The starting design was an 89-residue minibinder, modelled against a phosphopantetheine-binding protein from Streptomyces gilvifuscus. Nothing here was measured: the structures and outcomes alike are computed predictions.

Target sequence: VFDSADAATQPGTEAEQLIADIWSEVLDLPGLDIHTNFFALGGHSLLATRIVSRLRAALNTDIPLALIFDNPTIHTMAIALEELLLETVAEPTAADGASIERTPS

Starting binder sequence: PSISDVIVNIRIIQDKNGKYRMGLVLKNVPPKIAEELFKIFDRYAKRILRGVTRLMEDGFDDELFEKVEKEYLALRRKLMEAVEKGFAQ

The predicted pose of the binder on its target:
Amino acid sequence: VFDSADAATQPGTEAEQLIADIWSEVLDLPGLDIHTNFFALGGHSLLATRIVSRLRAALNTDIPLALIFDNPTIHTMAIALEELLLETVAEPTAADGASIERTPS
Amino acid sequence: PSISDVIVNIRIIQDKNGKYRMGLVLKNVPPKIAEELFKIFDRYAKRILRGVTRLMEDGFDDELFEKVEKEYLALRRKLMEAVEKGFAQ
Repeated sequence: VFDSADAATQPGTEAEQLIADIWSEVLDLPGLDIHTNFFALGGHSLLATRIVSRLRAALNTDIPLALIFDNPTIHTMAIALEELLLETVAEPTAADGASIERTPS
Repeated sequence: PSISDVIVNIRIIQDKNGKYRMGLVLKNVPPKIAEELFKIFDRYAKRILRGVTRLMEDGFDDELFEKVEKEYLALRRKLMEAVEKGFAQ
């Protein structure tokens, strides 16, 4: 039995393609797999602000910063983005904030 | 817990009023080390957060981003050094 999980999965939707293009540019990495976690690719919280800023500019919509933290792959971010755009079609609004987390061992 | 299980992440968030905040997310960090990490974080976070707020609210300037990123990465380095020092004790 061969495991095909190593093959890069290409973007299949317009949302996935937009997100992949932005991630590729910001991370300086071509050929991104839509299921790979942003933070595993060398992303960090500040780079996430650049991603969201680019996305806001491209869509002229106030995309929440939490979108990438809650949905850290191209695939999941694309799903969340599409849901957001359906909910905010009439006007852009301020994004929800996330609370600060602390999890001692 | 082993140092290999430690997670130290800086999180930049936007609250429901649109205000940007920075937090420190820790997993598997002993309380004594966590106290040191919060001291280091608190020392530098406000300046970085001001830069983030300018980037997100005043137009995303690539030159400003590079300056903010340099400070951000330096803070990450200080936090990881403190983790390593804490586990060496």

The binder met a mostly helical target surface. From its second helix, F65, V68, E69 and Y72 surrounded target L46, with F65 also reaching target L47 and R50. Binder E69 hydrogen-bonded to target H44, Y72 to the backbone of target S45, and D62 formed a salt bridge with target R50. Binder M56 and F60 covered target T49 and S53. On the binder's strands, I12 made a backbone hydrogen bond to target S45, R11 lay against target F69, and Q14 and Y20 hydrogen-bonded to target R56.

Each trial made replacements in the binder that was best so far, called the current lead.

## Trial 1: F38I/R76M

Predicted binding by the F38I/R76M variant resembled that of the current lead. Binder position 38, in the first helix, had no lasting target contact with either side chain. R76, in the second helix, only grazed target H44, so methionine apparently gave up little. The starting design remained the lead.

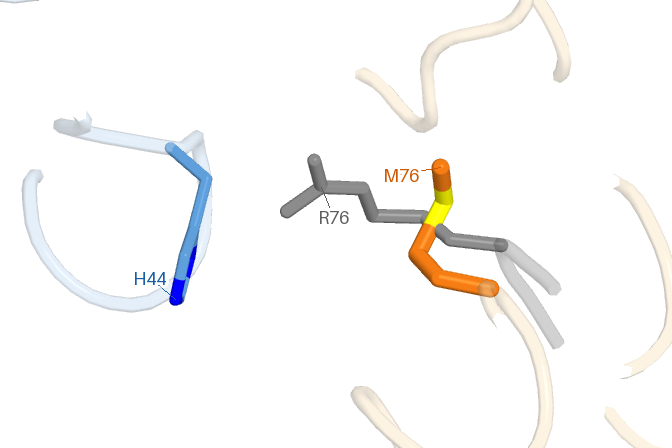
R76M near target H44, with the old side chain gray, the new one orange and target residues blue. Throughout, dashed lines are the polar contacts of just the one model drawn; the text goes by what most predictions agree on, which may be fewer bonds.

## Trial 2: P1N/I10L/I13G

Carrying P1N/I10L/I13G, the design was probably no different a binder from the current lead. Binder position 1 made no stable contact, while strand positions 10 and 13 only brushed target S45 and L65, before and after. The pose moved, separating binder R11 from target F69, I12 from target T49, and Q14 from target R56. Those contacts seemed dispensable, but the replacements were not kept.

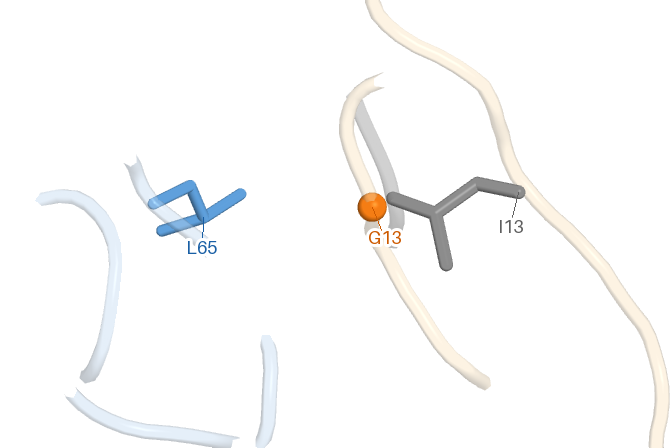
I13G and target L65, with the old binder laid onto the new pose.

## Trial 3: F65Y/E69K

With F65Y/E69K, the design likely ranked below the current lead as a binder and was dropped. In the binder's second helix, Y65 still touched target L46 and R50 but lost L47, and K69 lacked the glutamate's hydrogen bond to target H44. The pose shifted too. A hydroxyl beside leucines or a positive charge near target R50 could each have been costly.

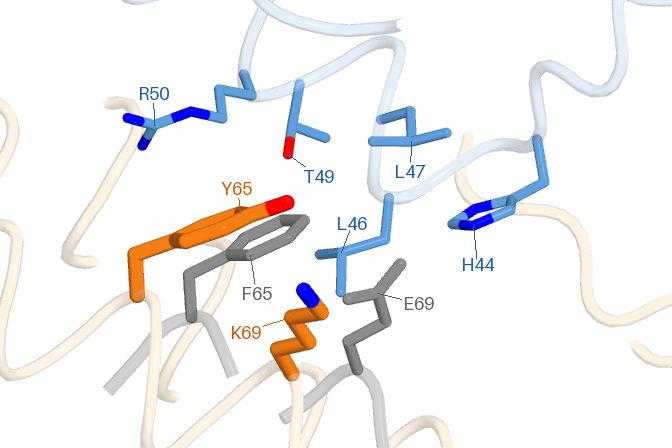
F65Y/E69K with target H44, L46, L47, T49 and R50.

## Trial 4: I10V/K16G/L24M

In the I10V/K16G/L24M variant, the computed bond with the target was about as strong as in the current lead, which stayed. Binder V10 skimmed target S45 as isoleucine had. Loop position 16 and strand position 24 never settled against the target, so the interface had little to register.

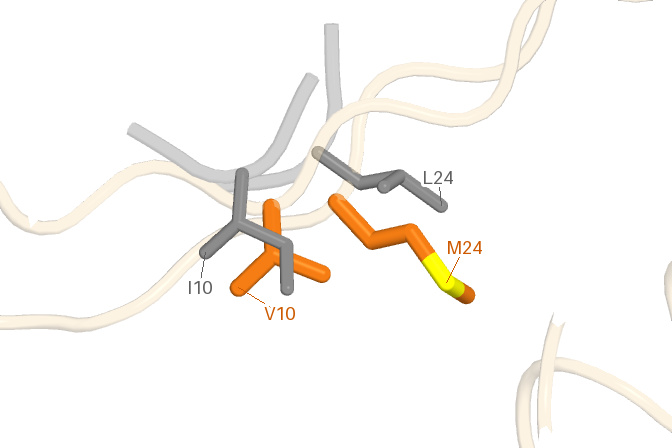
I10V/L24M, with no target residue close enough to be drawn.

## Trial 5: R11I/F60Y/F65E

Predicted binding by the R11I/F60Y/F65E variant trailed far behind that of the current lead, and it was discarded. No reliable pose emerged, so only the old contacts were known: binder R11 on target F69, F60 on target T49, R50 and S53, and F65 on target L46, L47 and R50. Putting a carboxylate against leucines was a plausible cause, though not an isolated one.

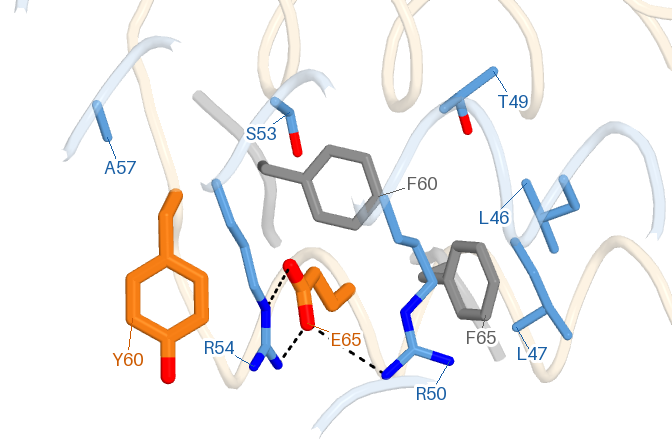
F65E/F60Y with target L46, L47, T49, R50, S53, R54 and A57.

## Trial 6: I13Q/V52E/F65Y

Carrying I13Q/V52E/F65Y, the design was probably a much weaker binder than the current lead and was set aside. Its placement was uncertain. Binder I13 had been marginal, and V52, in the first helix, had lightly touched target L46 and T49. Since F65Y had still allowed a pose in trial 3, a charge at 52 near that nonpolar patch may have compounded the damage.

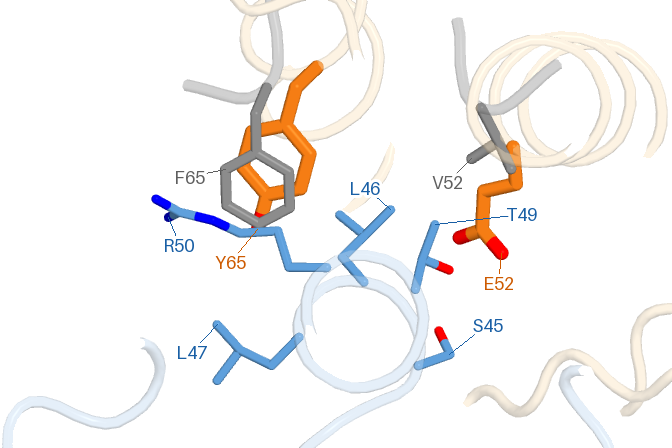
F65Y/V52E with target S45, L46, L47, T49 and R50.

## Trial 7: I13V/E71D/E84K

With I13V/E71D/E84K, the design likely ranked alongside the current lead as a binder and did not displace it. Binder V13 kept a glancing contact with target L65. Helix positions 71 and 84 made no steady target contact, which may explain why even a charge reversal went unnoticed.

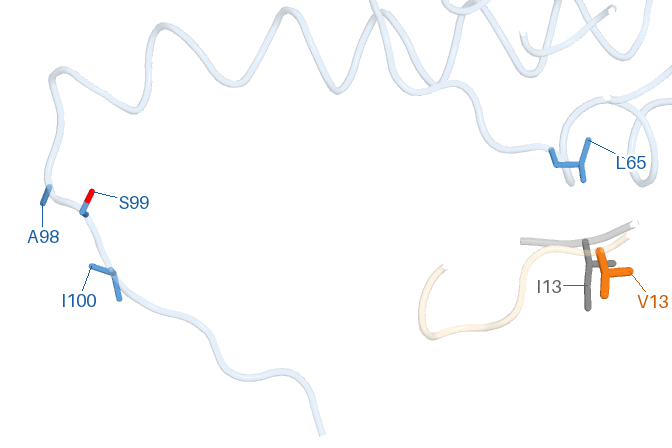
I13V with target L65, A98, S99 and I100.

## Trial 8: I10Y/E63A/Y72W

In the I10Y/E63A/Y72W variant, the predicted bond with the target was stronger than in the current lead, and this became the new lead. Neither binder Y10 nor A63 held a target contact. W72 packed against target H44 and L46, as tyrosine had, but without the hydrogen bond to S45. Its broader ring may have covered those residues better.

The pose also shifted. Binder Q14 exchanged target R56 for the backbone of target L65 and A66, and M56 gained target V52, while R11 left target F69 and I12 left target T49. The gain could not be assigned to one replacement.

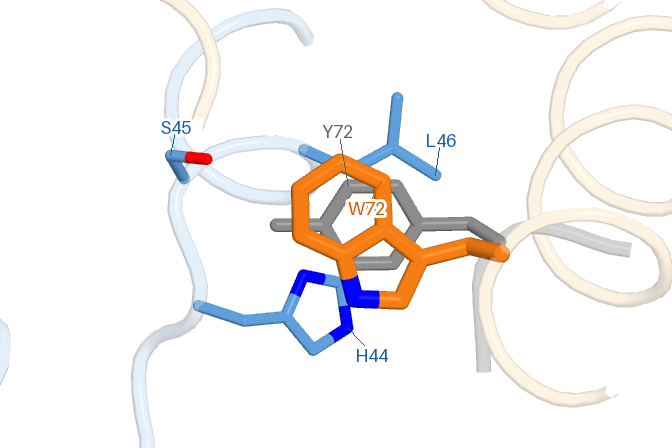
Y72W with target H44, S45 and L46.

## Trial 9: L55Q/W72F

Predicted binding by the L55Q/W72F variant trailed that of the current lead, so neither replacement was kept. Binder F72 still met target H44 and L46, though with a smaller ring, and Q55 lost the leucine's faint touch on target T49. Binder Q14 also let go of target A66, and F60 of target T49. Either replacement might have loosened the fit.

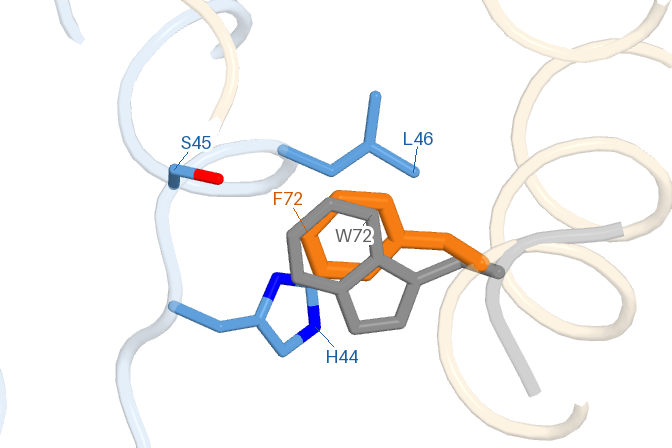
W72F with target H44, S45 and L46.

## Trial 10: K19R/W72Y/K78E

Carrying K19R/W72Y/K78E, the design was probably a weaker binder than the current lead, which stood. Binder positions 19 and 78 lay outside the interface, making 72 the likeliest cause. Tyrosine touched target H44, S45 and L46, and binder R11 regained target F69. However, hydrogen bonds from binder Q14 to target A66 and from the M56 backbone to target R56 disappeared.

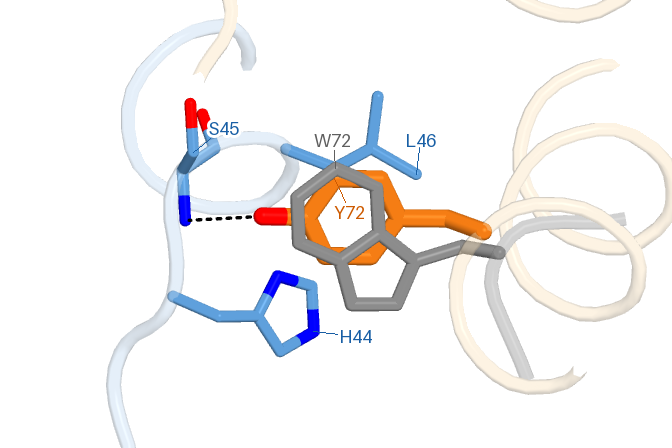
W72Y with target H44, S45 and L46.

## Trial 11: E57T/W72H

With E57T/W72H, the design likely ranked far below the current lead as a binder and was rejected. Binder position 57 engaged the target in neither form. H72 still reached target H44 and L46, but Q14 lost its bonds to the backbone of target L65 and A66. A small, polar ring was presumably a poor cover for leucine.

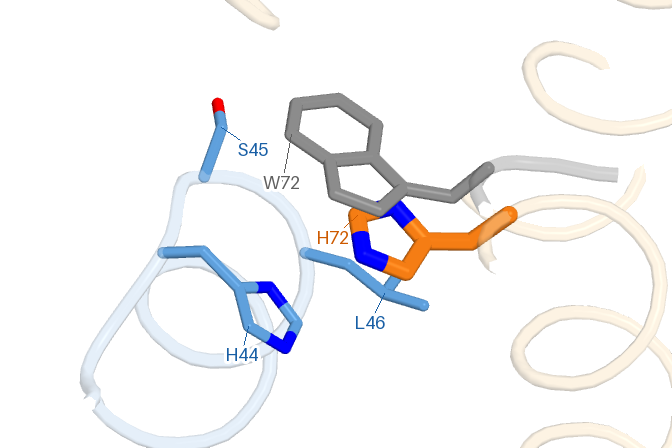
W72H with target H44, S45 and L46.

## Trial 12: A63E/W72Y/K78E

In the A63E/W72Y/K78E variant, the modelled bond with the target was weaker than in the current lead, which was retained. Binder positions 63 and 78 made no lasting contacts. In a shifted pose, Y72 recovered its hydrogen bond to the target S45 backbone and Y20 its bond to target R56, but the Q14 and M56 bonds lost in trial 10 were again missing. Ring size at 72 seemed to matter more than a hydroxyl, although K78E accompanied both returns to tyrosine.

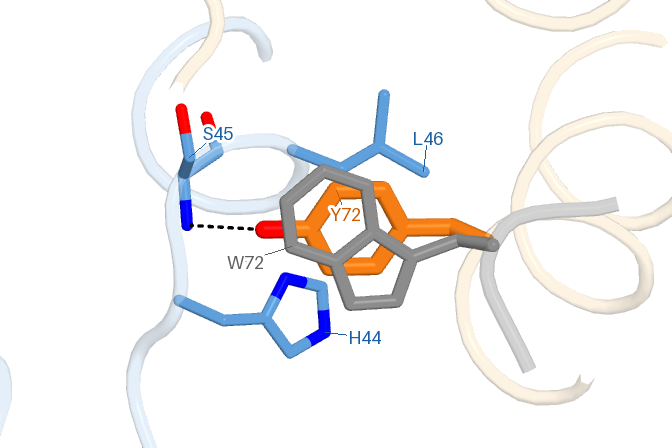
W72Y with target H44, S45 and L46.

## Trial 13: I12F/V52A

Predicted binding by the I12F/V52A variant resembled that of the current lead, so it was not adopted. Binder F12 traded packing on target S45, L46 and F69 for T49 and L65, while A52 only grazed target L46. The hydrogen bond from position 12 to target S45 survived. Because it came from the binder's backbone, it could plausibly tolerate a different hydrophobic side chain.

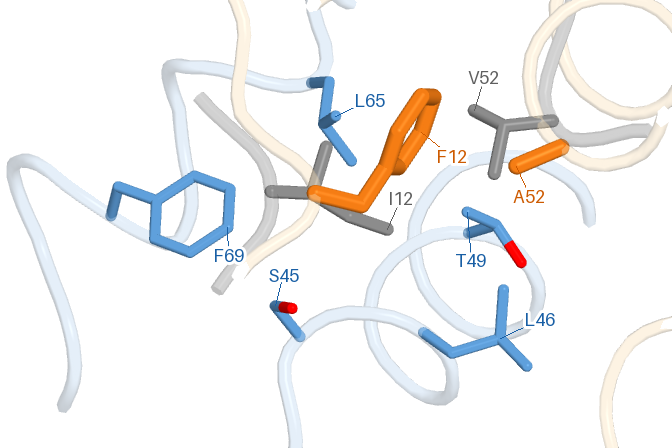
I12F/V52A with target S45, L46, T49, L65 and F69.

## Trial 14: V52I/F65L

Carrying V52I/F65L, the design was probably a far weaker binder than the current lead and went no further. It could not be placed with confidence. Both replacements preserved hydrophobicity, which suggested a problem of shape. Leucine may not have spanned target L46, L47 and R50 as binder F65 had, or I52 may have crowded its neighbours.

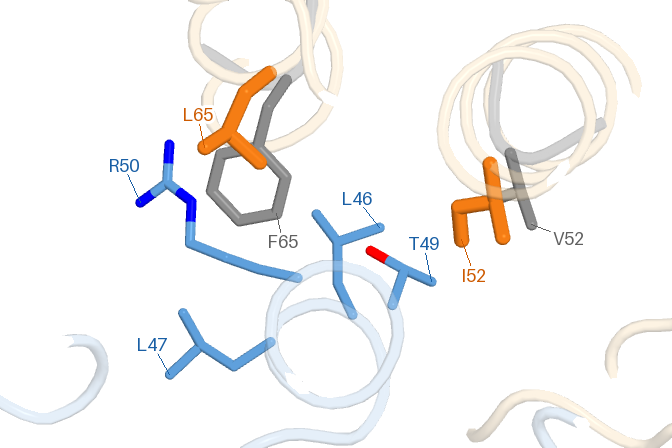
F65L/V52I with target L46, L47, T49 and R50, the variant laid onto the earlier design's pose.

## Trial 15: F60G/F65L

With F60G/F65L, the design likely ranked far below the current lead as a binder, and the lead was unchanged. Again there was no dependable pose. The replacements removed both binder rings flanking target R50, probably stripping away much of the packing, and glycine may also have made the loop more flexible.

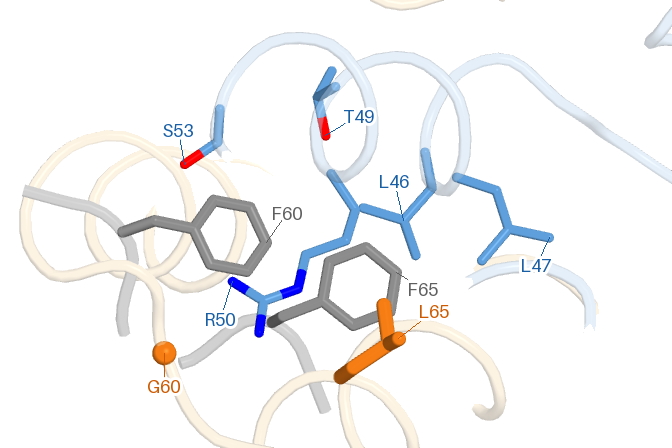
F65L/F60G with target L46, L47, T49, R50 and S53.

## Trial 16: F60Y/F65M

In the F60Y/F65M variant, the predicted bond with the target was much weaker than in the current lead, so it was abandoned. Binder Y60 hydrogen-bonded to target R50 and reached R54, but left T49 and S53. Binder M65 lost target L47. Target R50 switched its salt bridge from binder D62 to E69, while binder Y20 lost target L65 and Q14 lost target A66. The new polar contacts apparently could not make up for the original packing.

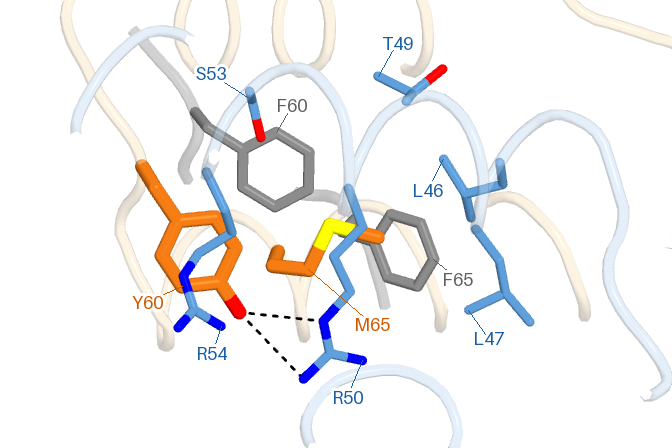
F60Y/F65M with target L46, L47, T49, R50, S53 and R54.

## Trial 17: Q14K/K27E

Predicted binding by the Q14K/K27E variant surpassed that of the current lead, and it took over as lead. Binder Q14 had bonded to the backbone of target L65 and A66. K14 instead laid its long chain against target A66, F69 and D70 and formed a salt bridge with D70.

As the pose moved, binder Y20 gained target F69 and the A66 backbone, and binder V52 settled on target T49, although binder E69 left target L46. Strand position 27 had no steady contact, so lysine 14 was the likelier contributor.

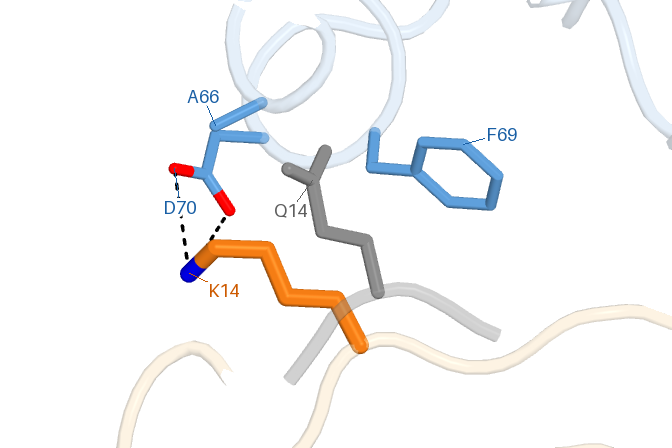
Q14K with target A66, F69 and D70, the old binder laid onto the new pose.

## Trial 18: I13E/K14E/R76S

Carrying I13E/K14E/R76S, the design was probably a weaker binder than the current lead and was not kept. Binder positions 13 and 76 were clear of the target. E14 lost the salt bridge to target D70, moving to target P64 and L65 and bonding to the L65 and A66 backbone. Binder I12 and Y20 both left target F69. Repulsion from target D70 may have driven the shift.

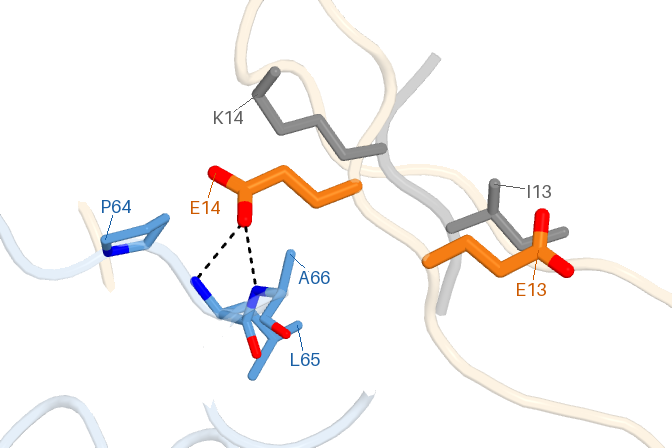
K14E/I13E with target P64, L65 and A66, the old binder laid onto the new pose.

## Trial 19: K14E/E84R

With K14E/E84R, the design likely ranked below the current lead as a binder, and the lead held. Binder R84 made no stable contact. E14 again took backbone bonds to target L65 and A66 in place of the salt bridge, and Y20 again lost target A66 and F69. The same result with different accompanying replacements pointed to the charge at 14.

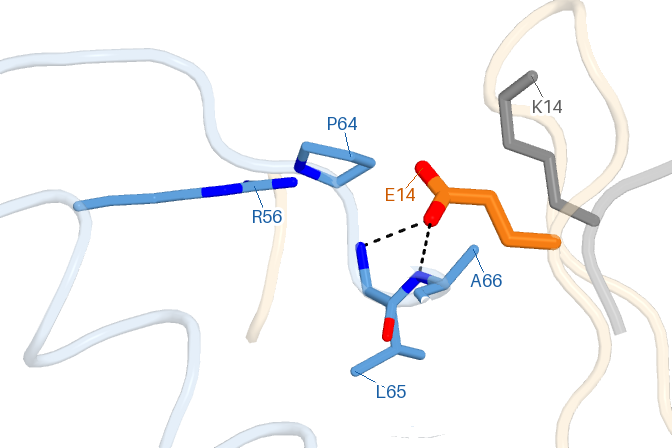
K14E with target R56, P64, L65 and A66, the old binder laid onto the new pose.

## The resulting design

The best design came from trial 17 and carried I10Y/Q14K/K27E/E63A/Y72W. It was predicted to bind far better than the start, with a confidently modelled interface.

Final binder sequence: PSISDVIVNYRIIKDKNGKYRMGLVLENVPPKIAEELFKIFDRYAKRILRGVTRLMEDGFDDALFEKVEKEWLALRRKLMEAVEKGFAQ

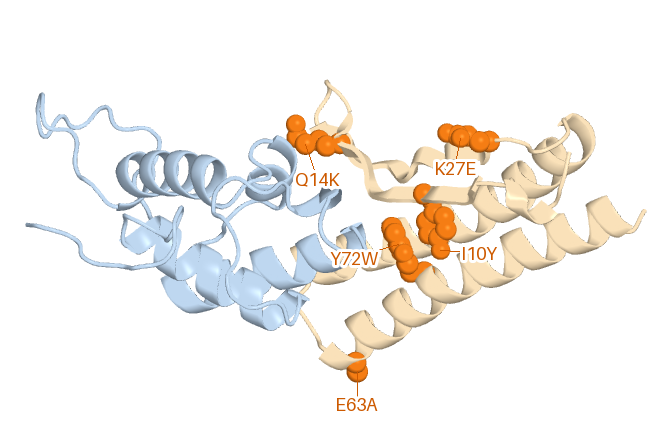
The whole final complex, with the target pale blue, the binder pale orange and side chains that differ from the start as orange spheres.

For this target, the predictions favored nonpolar, largely aromatic cover over target L46, L47, T49 and the stem of R50. Binder F65 and F60 supplied much of it, helped by M56 and V68. Every variant that altered F65 fared worse, although none altered it alone, and F60 was only ever changed together with it. Tryptophan was preferred at binder 72, against target H44 and L46.

At the strand end, the predictions favored lysine at binder 14, paired with target D70, with Y20 against target L65 and F69. Binder 12 accepted isoleucine or phenylalanine while its backbone held target S45. Binder D62 and E69 provided acidic partners for target R50 and H44, though neither was tested in isolation.

The changes the predictions argued against were smaller rings at 72, a negative charge at 14, and polar or nonaromatic substitutes for the two phenylalanines. Peripheral binder positions such as 10, 13 and 84 appeared to leave much more freedom.